User: The target is an RNase H type-1 domain-containing protein from Dipteronia, possibly a single domain of it, and the binder is a nanobody.

Target: MKNVMLYAPDQYKTNCCSVFDRGKGRIGFGIIIRNSKGEIMASSAQFIEARFSIKMSQLLAIKRSILFGMDCGLAPNTVEINESVSVNWLSSGSHKDSEYGVILDEIDDLMHSGDRIVFCGIPKRANMPAIALAKEALKISEEAFWMEECPPFINDIVKADKPM

Starting nanobody: EVQLVESGGGLVQPGGSLRLSCAASGSISSIMAMAWYRQAPGKGRELVAGIAVTGLKFYADSVKGRFTISRDNAKNTLYLQMNSLRPEDTAVYYCAFRRPLFAKSGPAKYWGQGTLVTVSS

This is the structural model for those sequences.
């Protein structure tokens, strides 16, 4: 017997972030997806054991956030990250000839596999739930995700993030 | 076209272990997740475990703690380590490409022919 629940089309906004653990050589990624009503639909704490530049880590966070949304059936319309340079590169198509060309091409391919994605750079203080998830990813032994619920450890952060 | 070939099935006693493999070949899309399904005699196919492109994993409640999914991207091969096997695990096991992986339902693309696992004394 198969489950028949699929998400209806909506405007999904995805927030993502990467953080480093200098001691472990780990990069943590935080991802949170909200629908048009601002409700949390999914979130994840992911990591890799690697040492990459800050820019590569931010591009990896963007790529992972789009892929996570697709795996949830919640492909994003907007992706927000507390960083502007990567957003400008993706919007302009610049730096394709750089060391980042491969990952920029990969993100472009994802952008064109469905609805168009808009990328937005936001202040760090507007991205605190994603940052908290990325920090949690530095501590865990297995990557995690939550569907249609708020992870308990970020409840207060999510409440403070919501407009009054 | 993508081709999926399952292997590693067989007859095993309760409490035993088996490791299933799924070799993928052809025009493989890097944006599709992979999953194991099973079909017991007279029943429908059910999702057993899945692994996202990023490595994020999902397990059905009936197999959590006993089964482990993994993937070798270099070999385009999906694995299912099955420990503490029970007679209820008897089924034909299939691998598939799937998206969305974590939705409760959704289409699977490209199926293998399956590999039979029989758990009996």
């Amino acid at each position: 017997m198969k489950n028949v629940m699929l998400y209806a089309p909506d405007q999904y906004k995805t927030n993502c972030c990467s953080v480093f653990d200098r001691g472990k050589g780990r990069i943590g990624f935080g991802i949170i997806i909200r629908n048009s009503k601002g409700e949390i639909m999914a979130s994840s704490a992911q990591f890799i054991e690697a040492r990459f530049s800050i820019k590569m880590s931010q591009l990896l966070a963007i790529k992972r956030s789009i892929l996570f949304g697709m795996d949830c059936g919640l492909a994003p319309n907007t992706v927000e990250i507390n960083e502007s340079v990567s957003v400008n590169w993706l919007s302009s198509g610049s730096h394709k000839d750089s060391e980042y060309g491969v990952i920029l091409d990969e993100i472009d391919d994802l952008m064109h596999s469905g609805d168009r994605i808009v990328f937005c750079g936001i202040p760090k203080r507007a991205n605190m739930p994603a940052i908290a998830l990325a920090k949690e990813a530095l501590k865990i032994s297995e990557e995690a995700f939550w569907m249609e619920e708020c992870p308990p450890f970020i409840n207060d952060i999510v409440k403070a993030d919501k407009p009054m | 076209e993508v081709q999926l070939v399952e292997s590693g099935g067989g007859l095993v006693q309760p409490g035993g272990s088996l490791r299933l493999s799924c070799a993928a070949s052809g025009s493989i899309s890097s944006i599709m997740a992979m999953a194991w399904y099973r079909q017991a005699p007279g029943k429908g196919r059910e999702l057993v475990a899945g692994i996202a492109v990023t490595g994020l994993k999902f397990y059905a409640d009936s197999v959590k703690g006993r089964f482990t999914i993994s993937r070798d991207n270099a070999k385009n091969t999906l694995y299912l380590q099955m420990n503490s096997l029970r007679p209820e695990d008897t089924a034909v096991y299939y691998c598939a490409f799937r998206r969305p992986l974590f939705a409760k339902s959704g289409p699977a693309k490209y199926w293998g022919q399956g590999t039979l696992v029989t758990v009996s004394s």

Where do they meet?

Expert: The site spans a target helix carrying Leu67, Phe68, Met70, Asp71 and Cys72, a nearby strand bearing Phe145, and the N-terminal loop. Numbering is sequential along each chain, not by an antibody scheme. All structures and outcomes here are computed predictions, not measurements.

User: What does Ala52His + Phe102Tyr do to the nanobody?

Expert: Predicted affinity decreases sharply. In the starting design, CDR3's Phe102 rests against the target's Phe68, Asp71, Cys72 and Phe145, with a backbone hydrogen bond to Asp71, while CDR2's Ala52 only grazes Asp71. The candidate has no reliable bound model. A hydroxyl may suit this largely nonpolar patch poorly, or histidine may crowd the helix.

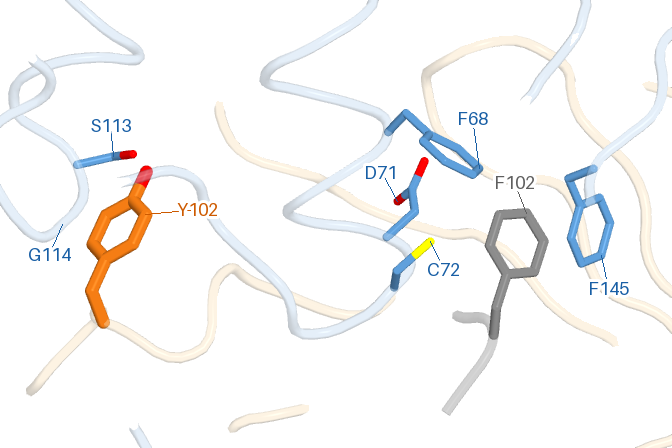
Phe102Tyr is overlaid on the earlier pose near target Phe68, Asp71, Cys72 and Phe145, with the old side chain gray, the new orange and target residues blue. In every panel, a dashed line is a polar contact in that particular model; the text follows the consensus of the predictions, so the two can differ.

User: And Ser105Asn + Pro107Glu?

Expert: Predicted binding is greatly improved, and this becomes the parent sequence, the base for further replacements. In CDR3, Ser105 only brushes target Met5 and Leu6, whereas Asn105 settles against Leu6. Position 107 has no stable target contact either way. Elsewhere, binder Ile31 loosens from target Leu110, and binder Arg99 from Met70. Removing proline may let the loop relax, but neither replacement can be credited alone.

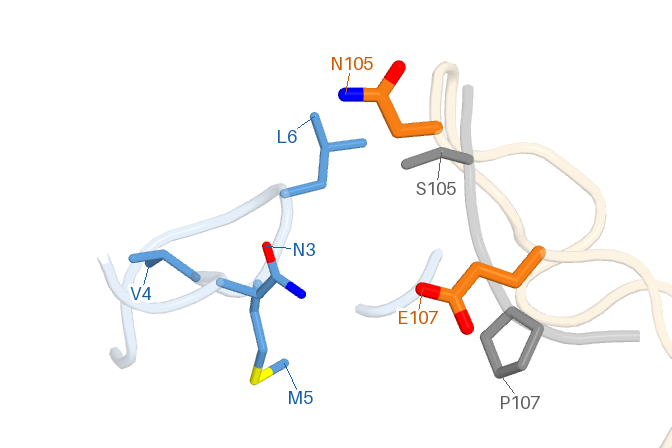
Ser105Asn + Pro107Glu is shown with target Asn3, Val4, Met5 and Leu6.

User: How does Ala103Met + Asn105Leu fare?

Expert: It is disfavored by the calculation. CDR3's Ala103 lightly touches target Asp71 and Cys72, while methionine reaches Leu6, Tyr7 and Cys72. Binder Leu105 keeps the Leu6 contact. The added packing does not explain the decline.

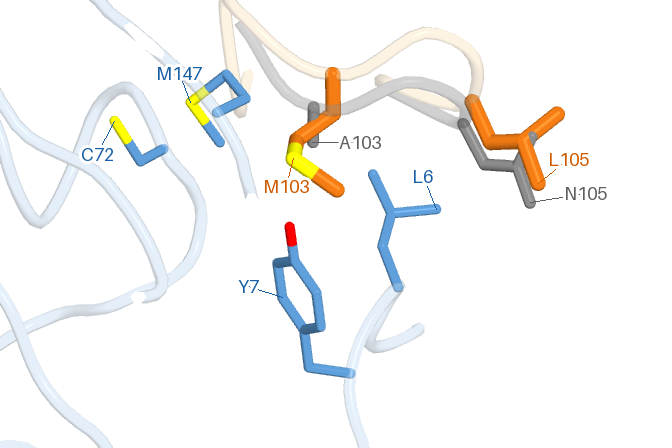
Ala103Met + Asn105Leu appears beside target Leu6, Tyr7, Cys72 and Met147.

User: What about Leu56Asn + Ala103Asn?

Expert: Predicted affinity is much lower, with no dependable pose. CDR2's Leu56 normally lies against target Phe68, Glu143 and Phe145, and a polar amide probably covers those aromatic rings poorly. Asparagine at the lightly engaged position 103 may also contribute.

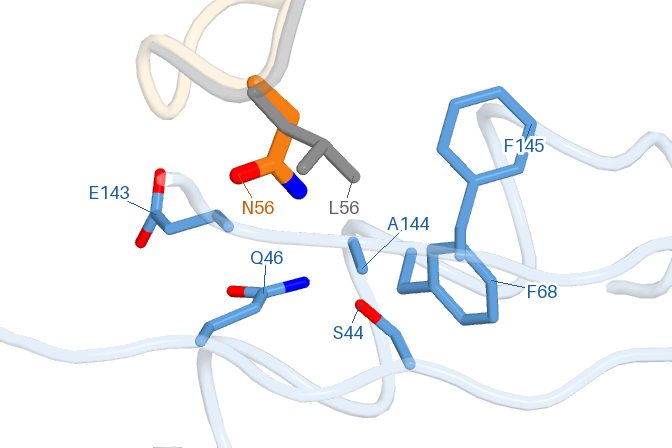
Leu56Asn is laid onto the parent's pose near target Phe68, Glu143 and Phe145.

User: Lys57Gly + Phe102His?

Expert: This pair is predicted to diminish binding greatly, and the nanobody cannot be placed with confidence. Histidine is smaller and more polar than Phe102, so it may fit less well against target Phe68 and Phe145. Binder Lys57 only skims Phe145, although glycine there could loosen CDR2.

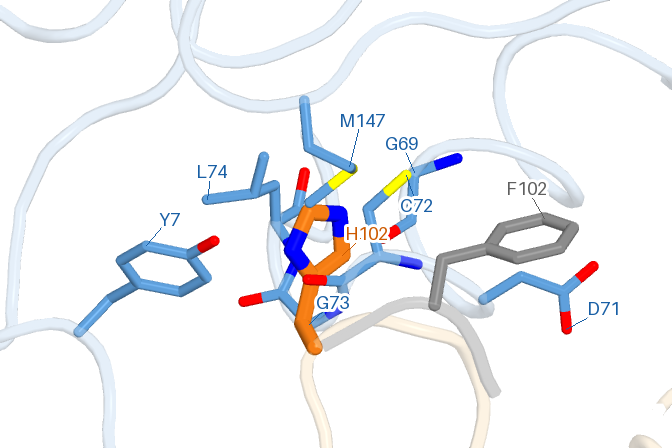
Phe102His is superimposed on the parent's pose beside target Asp71, Cys72 and Gly73.

User: What happens with Ala33Lys + Leu56Gly?

Expert: Predicted binding is strongly reduced, and no trustworthy pose emerges. Glycine removes the side chain that covers target Phe68 and Phe145, a plausible cost. CDR1's Ala33 sits at the edge of target Asp71, but any attraction from lysine fails to rescue the pair.

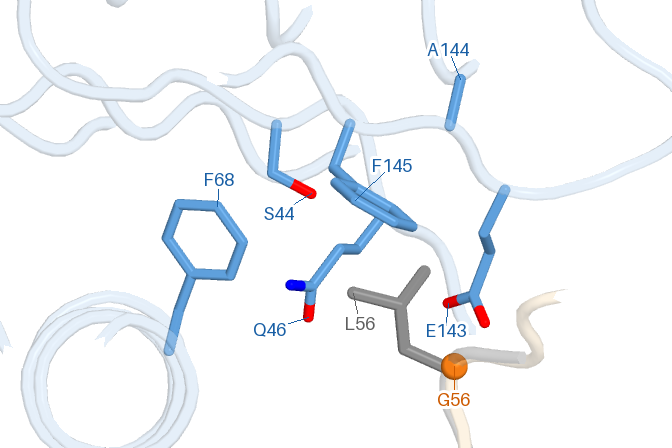
Leu56Gly is overlaid on the parent's pose with target Phe68, Glu143 and Phe145.

User: And Pro100Arg + Phe102Ile?

Expert: The calculation heavily disfavors it, leaving the binding geometry uncertain. In the parent, CDR3's Pro100 lies along target Asp71, Cys72 and Gly73. Arginine brings bulk and charge there, while isoleucine keeps position 102 hydrophobic but lacks the flat ring. Either could be responsible.

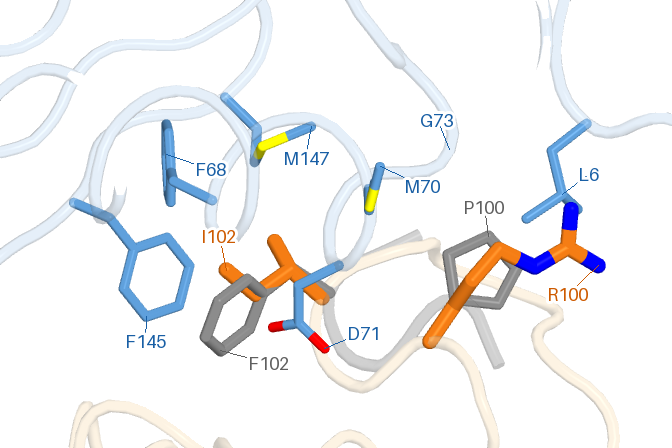
Pro100Arg + Phe102Ile is shown with target Phe68, Asp71, Gly73 and Phe145.

User: What comes of Ile31Phe + Leu56Asp?

Expert: Predicted affinity decreases steeply, without a reliable pose. CDR1's Ile31 hardly reaches target Leu110, so Asp56 seems the likelier cause: it would put a negative charge beside the target's two phenylalanines and acidic Glu143.

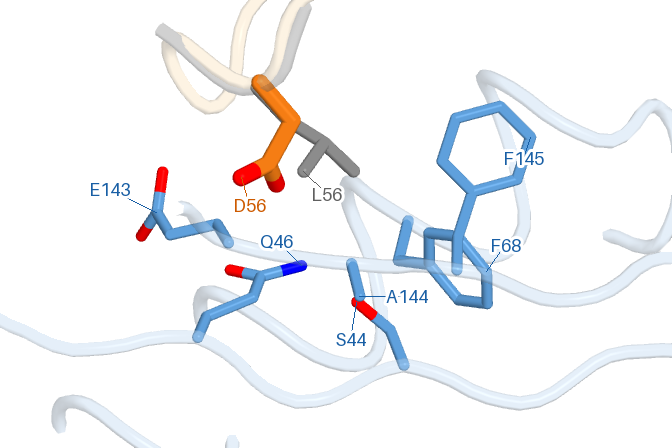
Leu56Asp is placed on the parent's pose near target Phe68, Glu143 and Phe145.

User: How about Ala52Gly + Val53Leu?

Expert: Predicted affinity increases, making this the new parent sequence. CDR2's Val53 has no lasting target contact, but Leu53 nestles against Leu67, Met70 and Asp71, and its backbone hydrogen-bonds to Asp71. Binder Thr54 also gains a hydrogen bond to target Gln46. Leucine's longer reach probably helps, and Gly52, still only grazing Asp71, may let the loop adjust.

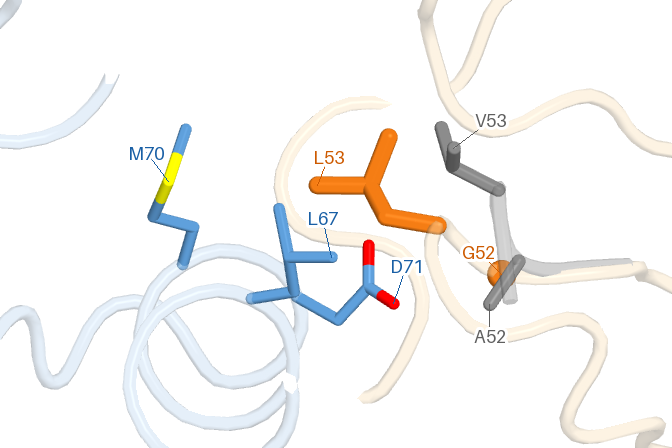
Ala52Gly + Val53Leu appears with target Leu67, Met70 and Asp71.

User: What does Asn105Ala + Glu107Thr do?

Expert: Predicted binding is essentially unchanged, so the parent stays. In this parent, Asn105 hydrogen-bonds to the backbone of target Lys2 and Met5. Alanine instead leans on Met5 and Leu6, perhaps an even trade. Position 107 still has no steady partner.

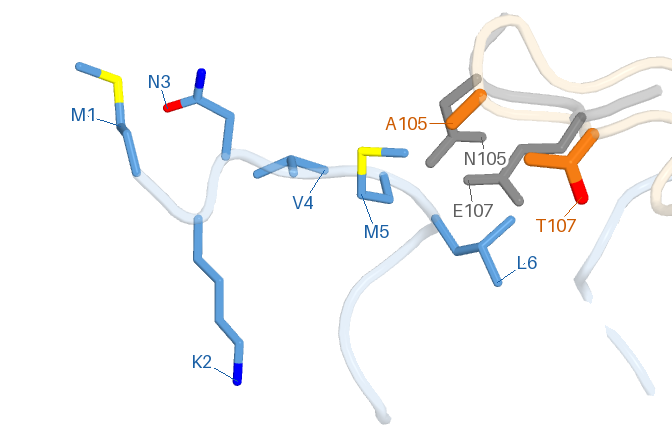
Asn105Ala + Glu107Thr is drawn beside target Met1 through Leu6.

User: Pro100Val + Phe102Val?

Expert: Predicted affinity is far lower. Val100 retains proline's contacts with target Cys72 and Gly73. Val102, however, loses Phe68, Asp71, Cys72 and the backbone hydrogen bond, touching Phe145 and Met147 only. The pose shifts and binder Thr54 loses its bond to Gln46, suggesting that valine is too short to bridge helix and strand.

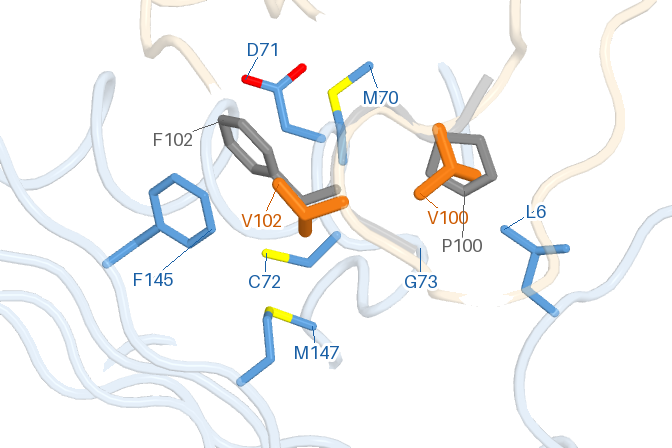
Pro100Val + Phe102Val is shown near target Cys72, Gly73, Phe145 and Met147.

User: And Gly52Tyr + Thr54Lys?

Expert: It is strongly disfavored by the calculation, with no credible pose. Besides bonding to target Gln46, Thr54 rests on Arg64 and Leu67. Lysine could be repelled by that arginine, and tyrosine may be too large for position 52.

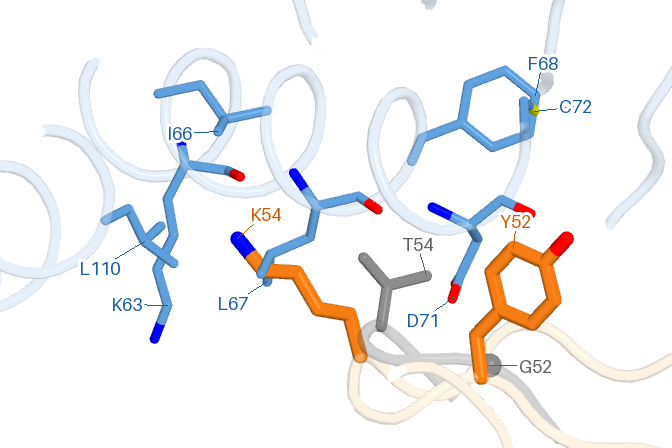
Gly52Tyr + Thr54Lys is overlaid on the parent's pose near target Lys63, Leu67, Phe68 and Asp71.

User: How does Asn105Tyr + Glu107Ser compare?

Expert: Predicted affinity is about level, and the parent is kept. Tyr105 exchanges asparagine's hydrogen bonds for one to the backbone of target Gly73 and lies across Met5, Leu6 and Tyr7. Ser107, like glutamate, makes no steady contact. Both positions appear tolerant.

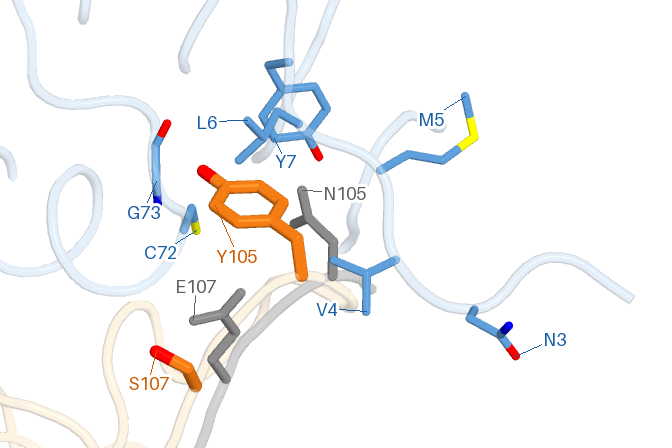
Asn105Tyr + Glu107Ser appears with target Met5, Leu6, Tyr7 and Gly73.

User: What about Leu53Trp + Gly55Ala?

Expert: Predicted binding is greatly reduced. Trp53 keeps leucine's contacts and even adds a hydrogen bond to target Asp71. Ala55 loses glycine's faint touch on target Glu143, and binder Thr54 no longer bonds to Gln46. These contacts hardly explain so large a drop, though added bulk or lost glycine flexibility may strain CDR2.

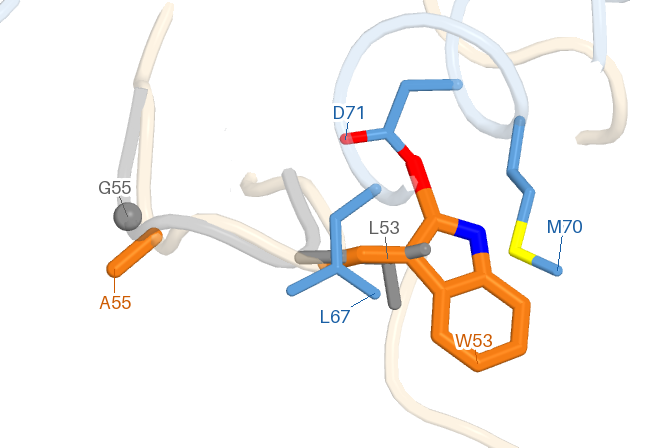
Leu53Trp + Gly55Ala is shown beside target Leu67, Met70 and Asp71.

User: And Thr54Ser + Pro100Met?

Expert: Predicted binding is roughly unchanged, so the parent remains. Ser54 keeps target Leu67 but gives up Arg64 and the Gln46 bond, while Met100 keeps Gly73 but not Cys72. Binder Phe58 also comes away from target Phe145. These contacts seem dispensable, so losing the Gln46 bond probably does not explain the earlier drops.

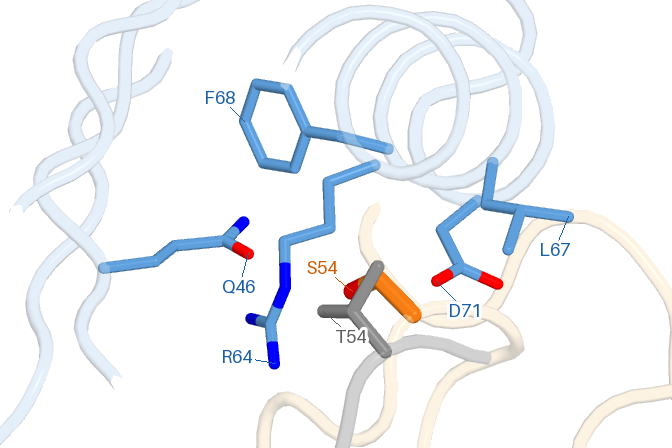
Thr54Ser is drawn with target Gln46, Arg64 and Leu67.

User: Which design is best overall?

Expert: The one carrying Ala52Gly + Val53Leu + Ser105Asn + Pro107Glu. Its predicted affinity is far higher than the starting nanobody's, and its interface is modelled with confidence.

Final nanobody: EVQLVESGGGLVQPGGSLRLSCAASGSISSIMAMAWYRQAPGKGRELVAGIGLTGLKFYADSVKGRFTISRDNAKNTLYLQMNSLRPEDTAVYYCAFRRPLFAKNGEAKYWGQGTLVTVSS

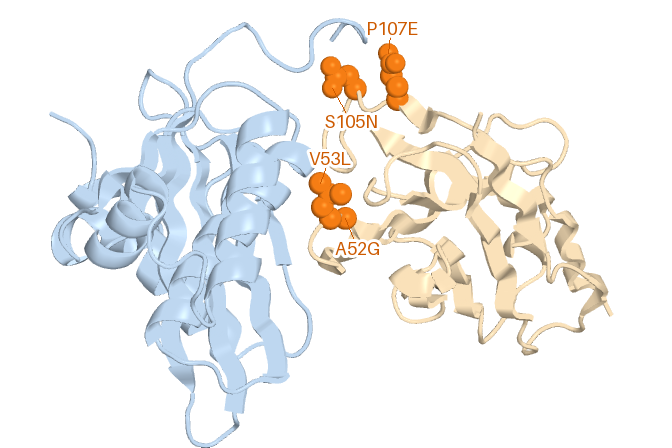
The whole final complex shows the target in pale blue, the binder in pale orange and side chains that differ from the start as orange spheres.

User: What does this target want from a binder?

Expert: The predictions favor well-sized hydrophobic side chains: binder Phe102 and Leu56 against target Phe68 and Phe145, and binder Leu53 against Leu67 and Met70. The backbones of binder residues 53, 101 and 102 add hydrogen bonds to target Asp71.

Because replacements come in pairs, individual preferences are inferences. The calculations favor keeping binder positions 52, 54 and 55 small and alanine at 103, while 105 and 107 accept varied side chains and 100 tolerates methionine. They argue against smaller or more polar residues at 56 and 102, and against tryptophan at 53 combined with alanine at 55.